A minibinder for a PIN domain-containing protein

An aspartate on one of the target's helices puts a negative charge in the middle of this site, among leucine, alanine and phenylalanine side chains. The target is a PIN domain-containing protein from the Terrabacteria group, possibly one domain of a longer chain, and the binder has 83 residues.

Target sequence: MNEMDVRLKEVCVDACLVVKLVINEPDSALADALFAWWQEQGVQLIAPVFCPVEIDSVIRRRTVITTPEERLTPEQAEIAFEAVQAIPLKTISVPGQRRRGWELAKELKLPVVYDSHYLALAELRNCDFWTSDARLYNNVKGRLPYVHLLSEFASELMR

Starting binder: MKLIFDIDKEDLKESWGVLKKQIDKKLSDEDIEKLLKSNFEEFEEIVKENNIFVSPRDKEILKQLMAILGNNFGKAVEYIESQ

Folding the sequences together gives this model.
């Protein structure tokens, strides 16, 4: 295979999945394994241009969460904020994504458009979308076959 | 510098399992011995050269653990496996 025939595969990832690489959560080891597999396969990670802002918001929210065991100190949040920037995430916008995201939000009865922009990006790029949000996954399973839940990867590891 | 050692010991071992699986798959016995003798900077070079994924969270944990265990990856592994 010469250089001209090599194509990078893409995968769309949401903010909550990426955060598992920088904050310890019960399924962080599973997320590590999934990203390790993507790195081994040469897969390029993609997300909507606003994904970094969502990541920052997730980290920031963890400093004010009421559950003490889950709360980040200011120092821990700073470390996570810096560490996430090392993840090779390509943020992109493609023609038609805004319109398709709008239509998907209506079709799926989503009250906001953030999730549907991820769905639209993956659809338009003809790639998979991986999430750890079980509610989103259950809303679209059976209709959007390119959407995968992190826990699905646990079945692949057990083989 | 604040240690992140109040991470669940089971979670720490699970993260090590993901890394260990890659090490065992991708490195020769000679390179594994080199890795076990490495300091943190050498560890980072070896994992990068061999396409071994280490999450940023795990890098920070390992960096802190190694700093208190003589800057030696093998000692960090012994600690983790004893938990």
């Amino acid at each position: 295979m010469n250089e001209m025939d090599v194509r990078l595969k893409e995968v769309c990832v949401d903010a909550c999945l990426v955060v598992k690489l920088v904050i310890n959560e019960p399924d962080s080891a599973l997320a590590d394994a999934l990203f390790a597999w993507w790195q081994e396969q040469g897969v390029q990670l993609i997300a909507p241009v606003f994904c970094p802002v969502e990541i920052d918001s997730v980290i920031r929210r963890r400093t004010v969460i009421t559950t003490p065991e889950e709360r980040l100190t200011p120092e821990q949040a700073e470390i996570a904020f810096e560490a996430v920037q090392a993840i090779p995430l390509k943020t992109i916008s493609v023609p038609g994504q805004r319109r398709r995201g709008w239509e998907l939000a209506k079709e799926l009865k989503l009250p906001v458009v953030y999730d549907s922009h991820y769905l639209a990006l993956a659809e338009l790029r003809n790639c998979d979308f991986w999430t750890s949000d079980a509610r989103l996954y259950n809303n679209v399973k059976g209709r959007l076959p390119y959407v995968h839940l992190l826990s699905e990867f646990a079945s692949e590891l057990m083989r | 510098m604040k240690l992140i050692f109040d991470i669940d010991k089971e979670d720490l071992k699970e993260s090590w399992g993901v890394l260990k699986k890659q090490i065992d798959k991708k490195l020769s016995d000679e390179d594994i011995e080199k890795l076990l003798k490495s300091n943190f900077e050498e560890f980072e070079e070896i994992v990068k050269e061999n396409n071994i994924f280490v999450s940023p969270r795990d890098k920070e944990i390992l960096k802190q653990l190694m700093a208190i265990l003589g800057n030696n990856f093998g000692k960090a592994v012994e600690y983790i496996e004893s938990q």

Every structure and outcome here is a computed prediction, and real binding may differ.

At the start, the binder's Phe53, Ser55, Arg57 and Asp58 gather around that aspartate, Asp32. Its first helix runs past the target's Asn24, Ala29 and Glu40. Each step makes one or more substitutions in the best design so far and is compared with it.

What happens when the binder's Asp6 becomes asparagine? Asp6Asn scores about level with the starting design and is not kept. The aspartate, in a loop, only grazes the target's Gln76, and the amide lightly brushes Gln76 and Asn24. With so little contact, the charge seems to matter little.

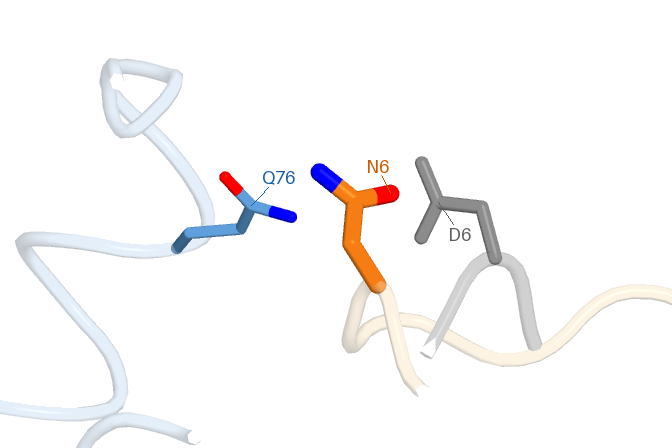
Asp6Asn beside the target's Gln76, with the old side chain gray, the new one orange and target residues blue. Dashes in these pictures mark polar contacts in a single prediction; the description keeps to bonds found in a majority of the models.

How does phenylalanine fare at loop position 51 of the binder? Asn51Phe scores far below the starting design. Asn51 hydrogen bonds to both the side chain and the backbone of the target's Gln39, and its own backbone joins in. The variant cannot be placed reliably on the target, plausibly because a phenyl ring cannot reproduce the amide's bonds.

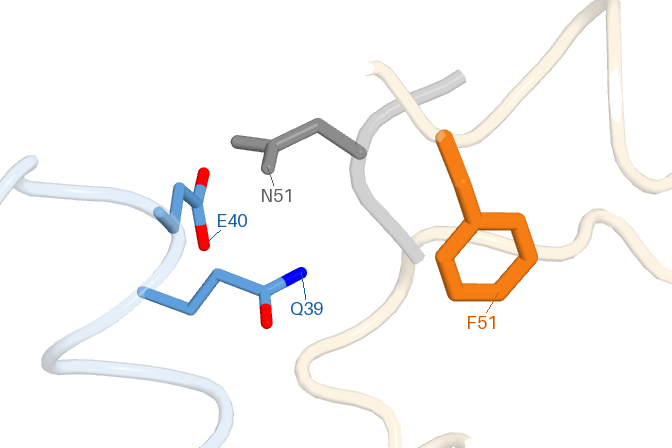
Asn51Phe, overlaid on the earlier pose, near the target's Gln39 and Glu40.

What about histidine at the same position? Asn51His is predicted to weaken binding and is dropped. The binder's backbone still bonds to the target's Gln39, but the side-chain bonds disappear, while the binder's Arg57 gains a contact with the target's Ile23. Histidine is polar, yet its ring apparently lacks the amide's geometry.

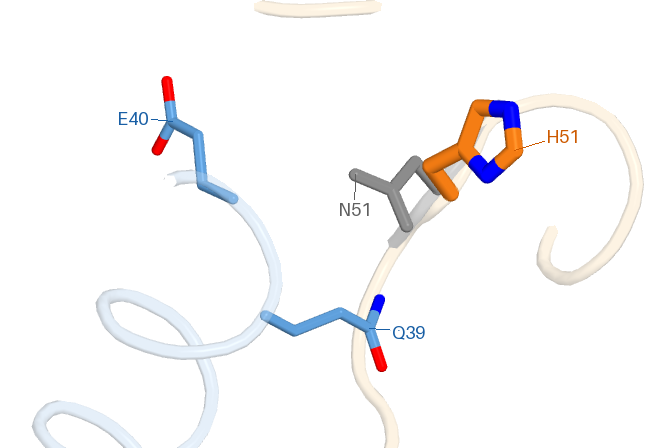
Asn51His near the target's Gln39 and Glu40.

What do Ser15Trp, Asn51Ser and Glu60Ile do together? This variant scores far below the starting design, with no dependable pose. The binder's helical Ser15 and Glu60 make only glancing contacts, Ser15 with the target's Ala29 and Asp32, and Glu60 with Ile79. Shortening Asn51 is a suspect, as is tryptophan's bulk, but the effects cannot be separated.

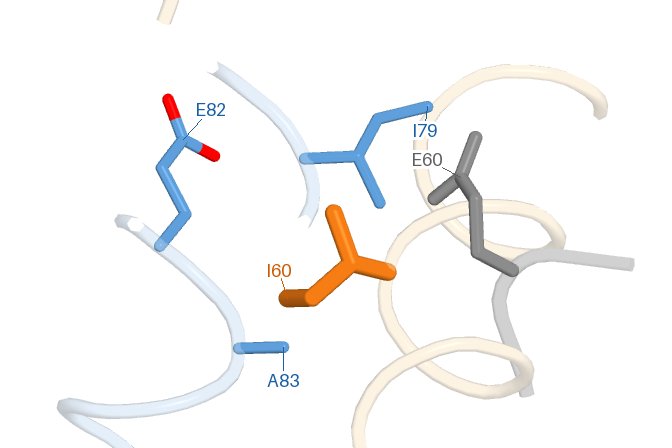
Glu60Ile near the target's Ile79, Glu82 and Ala83.

How does glutamine do at position 15, in the binder's first helix? Ser15Gln is predicted to strengthen binding and gives the new best design so far. Where serine hardly reaches the target, glutamine rests against Ala29 and hydrogen bonds to Asn24. The binder's Arg57 also gains a bond to the backbone of the target's Ile23. The longer side chain probably fills space that serine leaves open.

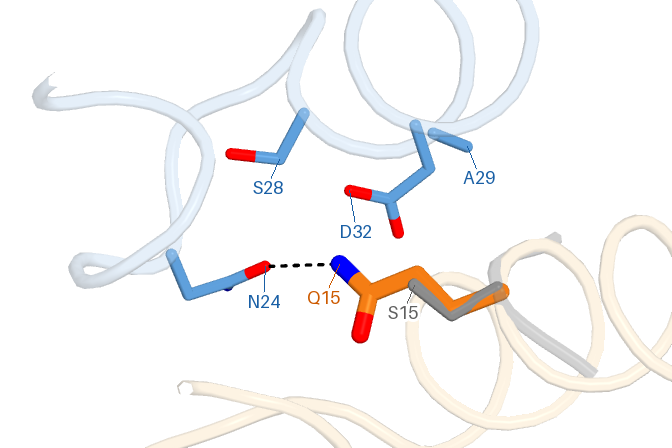
Ser15Gln among the target's Asn24, Ser28, Ala29 and Asp32.

And if that glutamine becomes threonine? Gln15Thr leaves the prediction essentially unchanged, so glutamine stays. Threonine keeps the contact with the target's Ala29 but loses the bond to Asn24, and the binder's Arg57 loses its bond to Ile23. Packing against Ala29, which both residues offer, may therefore count for more than either hydrogen bond.

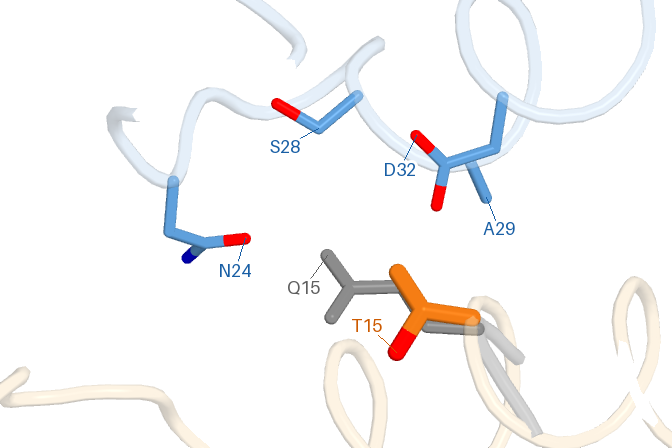
Gln15Thr among the target's Asn24, Ser28, Ala29 and Asp32.

What follows from valine at loop position 53 of the binder? Phe53Val scores far below the best design so far. The phenyl ring lies against the target's Leu21, Asp32, Phe35, Ala36 and Gln39, and the valine variant has no credible placement. Valine is also hydrophobic, but is probably too short to cover this broad patch.

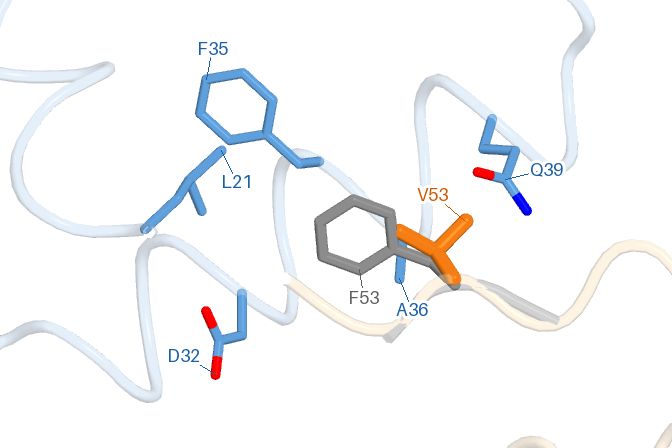
Phe53Val, overlaid on the earlier pose, with the target's Leu21, Asp32, Phe35, Ala36 and Gln39.

How do Ile4His, Val18Met and Arg57Phe fare as a set? They are predicted to weaken binding greatly, and the pose becomes uncertain. The binder's Ile4 lies on the target's Glu75 and Ile79, and Val18 on Ala29, Asp32 and Ala33. Arg57, in the binder's fourth helix, forms a salt bridge with Asp32 and hydrogen bonds to Ser28 and the backbones of Lys20, Leu21 and Ile23. Losing its charged, bond-donating side chain is a likely cause, though this step does not isolate it.

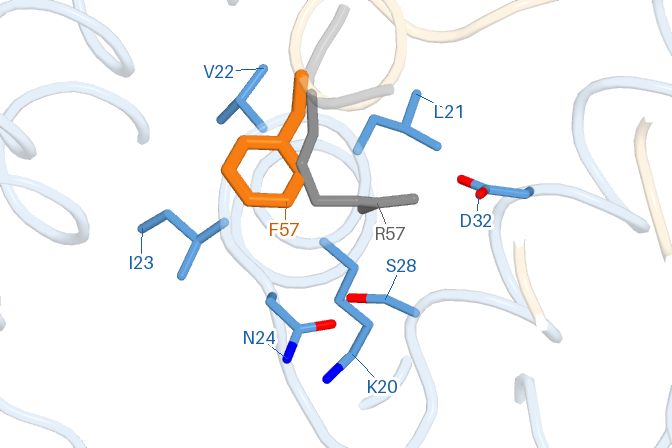
Arg57Phe, overlaid on the earlier pose, with the target's Lys20 to Asn24, Ser28 and Asp32.

What does leucine do at loop position 4 of the binder? Ile4Leu scores about the same as the best design so far and is set aside. Like isoleucine, it touches the target's Glu75 and Ile79 and bonds through its backbone to Gln76, although the binder's Arg57 lets go of Ile23. Either branched hydrophobic shape seems to fit.

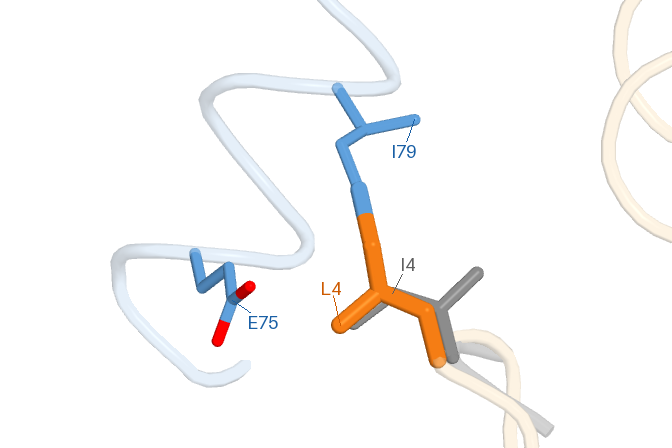
Ile4Leu beside the target's Glu75 and Ile79.

What comes of combining Asp6Asn, Glu14Ala and Phe53Val? The result scores far below the best design so far and has no trustworthy pose. Alanine trims the binder's Glu14, which rests on the target's Ala29. Since Asp6Asn alone was neutral and Phe53Val alone caused a large drop, the missing ring is enough to explain this outcome, and alanine's effect remains unknown.

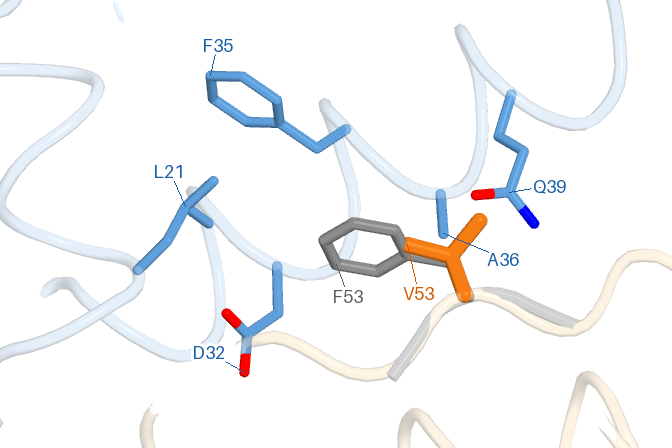
Phe53Val, overlaid on the earlier pose, against the target's Leu21, Asp32, Phe35, Ala36 and Gln39.

What if the binder's Glu14 becomes glutamine? Glu14Gln makes no appreciable difference to predicted binding and is not retained. This first-helix residue goes from resting on the target's Ala29 to skimming Ala29 and Pro26. Neither neighbor is charged, which may be why removing the charge changes so little.

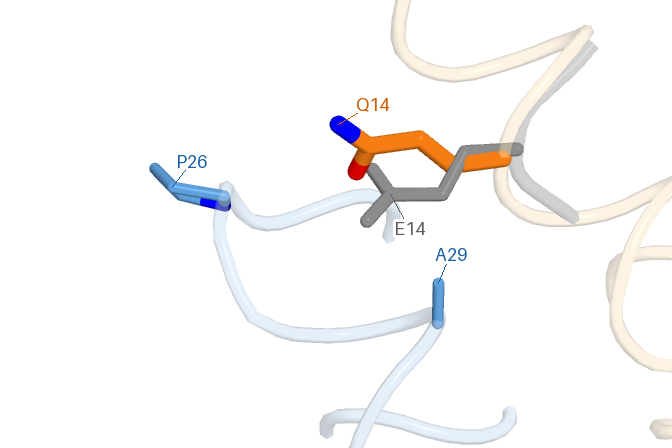
Glu14Gln near the target's Pro26 and Ala29.

How does the binder respond to Phe5Leu, Arg57Ser and Glu60Asn? It scores far below the best design so far, and its position on the target is unresolved. The binder's Phe5 and Glu60 both lie against the target's Ile79 beforehand. Serine can neither span arginine's network nor pair its charge with Asp32. Suspicion again falls on Arg57, but again other substitutions accompany it.

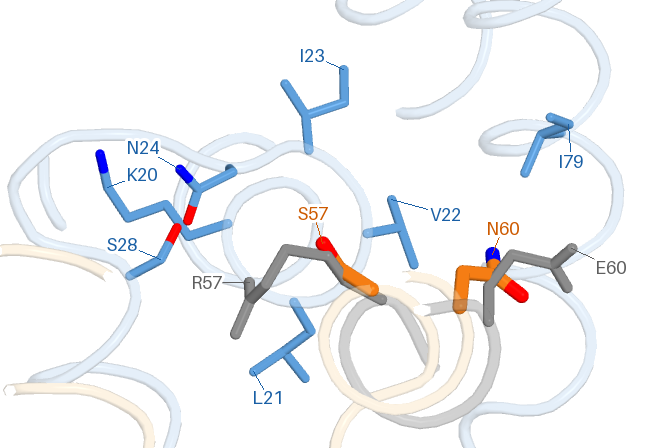
Arg57Ser and Glu60Asn with the target's Lys20 to Asn24, Ser28 and Ile79.

What does leucine do at position 60, in the binder's fourth helix? Glu60Leu scores above the best design so far and takes its place. Glutamate presses on the target's Ile79, whereas leucine only lightly meets Ile79 and Ala83. The binder's Phe5 gains a contact with Gln76, and its Ile4 loses one with Glu75. These contacts do not clearly explain the gain, though removing a charge from beside a nonpolar surface may help.

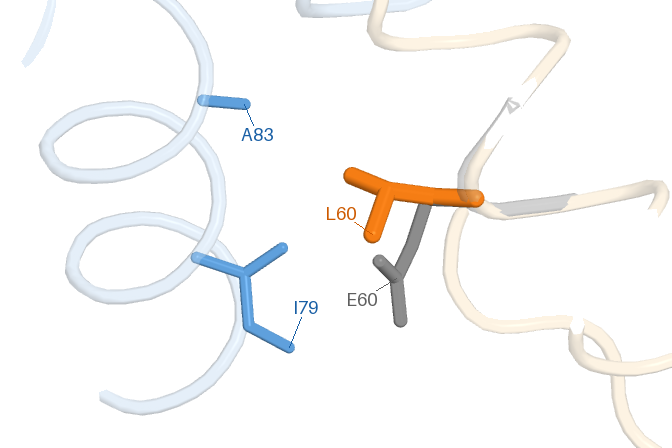
Glu60Leu beside the target's Ile79 and Ala83.

What happens with glycine at the binder's position 51? Asn51Gly is predicted to weaken binding sharply. As with histidine, only the bond from the binder's backbone to the target's Gln39 survives. Every replacement tried alone here has scored lower, which points to the asparagine side chain. Glycine may also loosen the loop that carries Phe53.

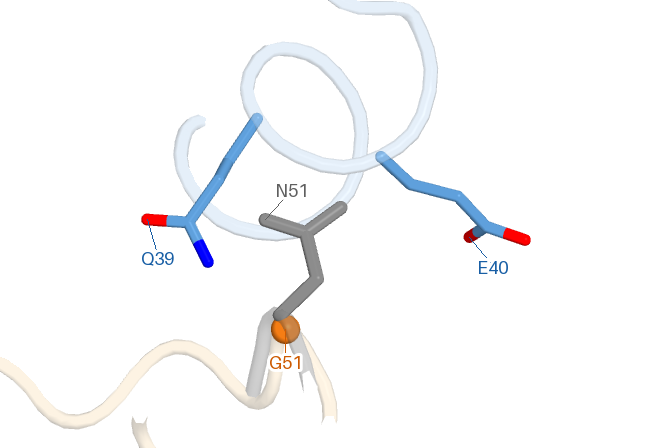
Asn51Gly near the target's Gln39 and Glu40.

What is the effect of reversing the charge at position 21 of the binder's first helix? Lys21Glu scores roughly even with the best design so far and is not adopted. Neither side chain has a lasting contact with the target, which probably explains the tolerance. The binder's Phe5 slips off the target's Gln76 at no evident cost.

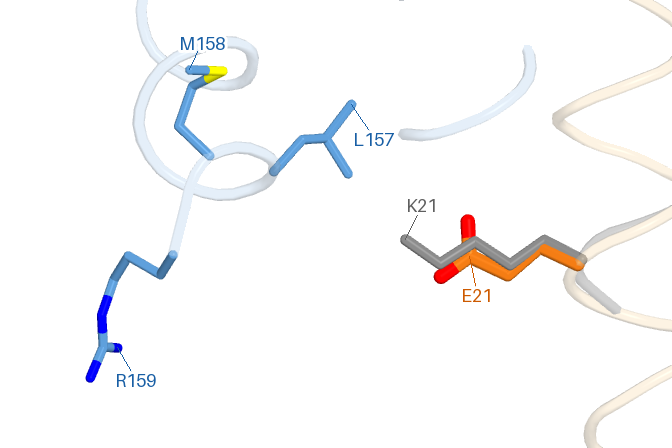
Lys21Glu with the target's Leu157, Met158 and Arg159.

How does asparagine fare at loop position 55 of the binder? Ser55Asn scores far below the best design so far. Serine sits against the target's Leu21, while asparagine hydrogen bonds to the Leu21 backbone and to Asp32, but the whole binder shifts. Its Arg57 and Leu60 gain packing on Ile79 and Ala83, respectively, as its Ile4 and Phe5 lose their hold on Gln76 and its Ile7 leaves Asn24. The larger residue seems to make its new bonds at the expense of the overall fit.

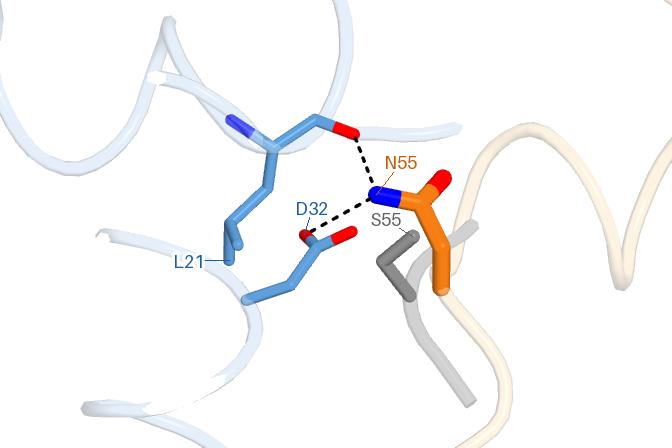
Ser55Asn beside the target's Leu21 and Asp32.

What do Phe5Tyr, Asp58Ser and Asn72Lys do together? They are predicted to strengthen binding, and all are carried forward. In the binder's fourth helix, Asp58 holds a negative charge close to the target's Asp32, and serine replaces that repulsion with a hydrogen bond. Tyr5 gives up phenylalanine's contacts with the target's Ile23, Gln76 and Ile79, while loop position 72 stays clear of the target. Asp58Ser is the most plausible source of the gain, but it is never tested alone.

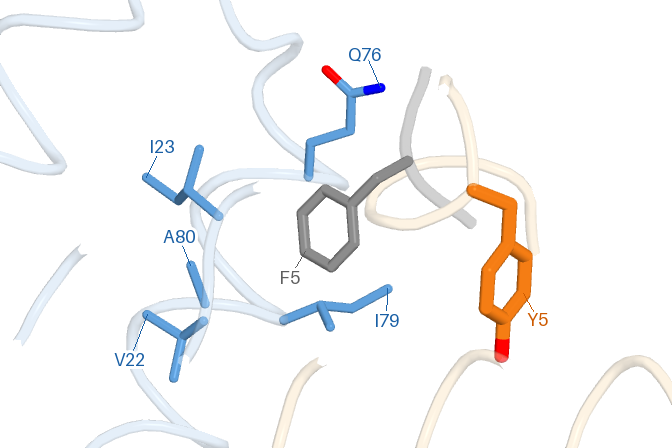
Phe5Tyr with the target's Val22, Ile23, Gln76, Ile79 and Ala80.

What does tyrosine do at loop position 3 of the binder? Leu3Tyr scores below the best design so far and is discarded. Neither residue keeps contact with the target. Elsewhere, the binder's Gln15 loses its bond to the target's Asn24, while Arg57 gains one and touches Ile23. These small rearrangements offer no clear explanation.

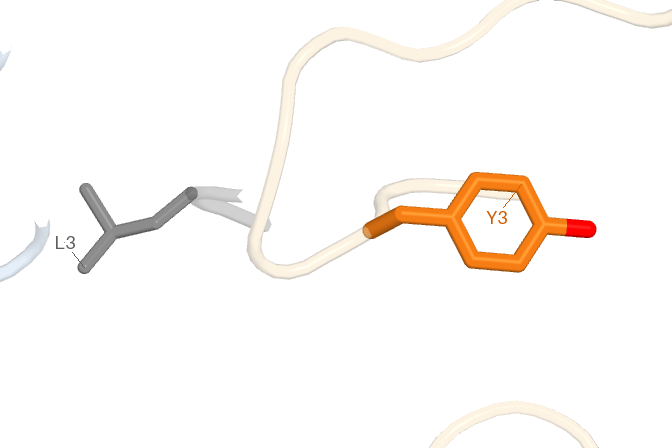
Leu3Tyr, with the old binder overlaid on the new pose and no target residue near enough to draw.

The best design overall carries Phe5Tyr, Ser15Gln, Asp58Ser, Glu60Leu and Asn72Lys. It scores far above the starting design, and its interface is predicted with confidence.

Final binder: MKLIYDIDKEDLKEQWGVLKKQIDKKLSDEDIEKLLKSNFEEFEEIVKENNIFVSPRSKLILKQLMAILGNKFGKAVEYIESQ

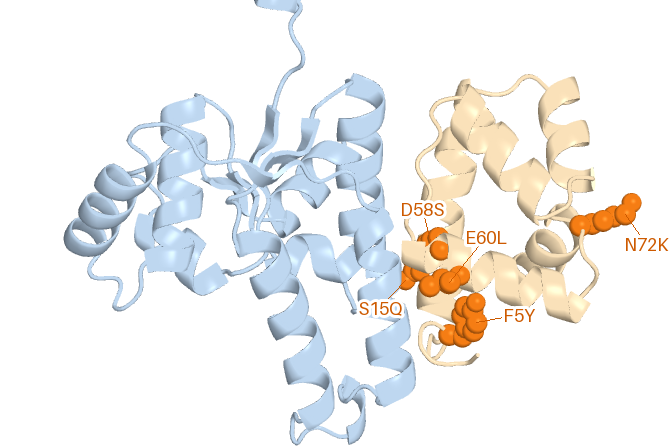
The final complex, with the target pale blue, the binder pale orange and side chains changed from the start as orange spheres.

For this target, the predictions favor a binder built around the stretch from position 51 to 58. It wants asparagine at 51 to bond with the target's Gln39, a broad aromatic ring at 53 over Leu21, Phe35 and Ala36, and a small serine at 55. The binder's Pro56 covers Leu21, Val22, Ala83 and Ile87. Arginine at 57 and neutral serine at 58 appear to suit Asp32, although that evidence comes from combined substitutions.

Around this core, the predictions favor glutamine or threonine at binder position 15 against the target's Ala29, leucine over glutamate at 60, and either isoleucine or leucine at 4 against Ile79. The binder's Ile7 and Asp11 meet Asn24, Val18 lies on Ala29 and Ala33, and Lys25 pairs with Glu40, though none is varied alone. Binder positions 6, 14 and 21 tolerate the charge changes tried. The things to avoid are losing the amide at 51, shrinking the ring at 53, enlarging the residue at 55, placing tyrosine at 3 and, probably, removing Arg57 or setting a negative charge beside the target's Asp32.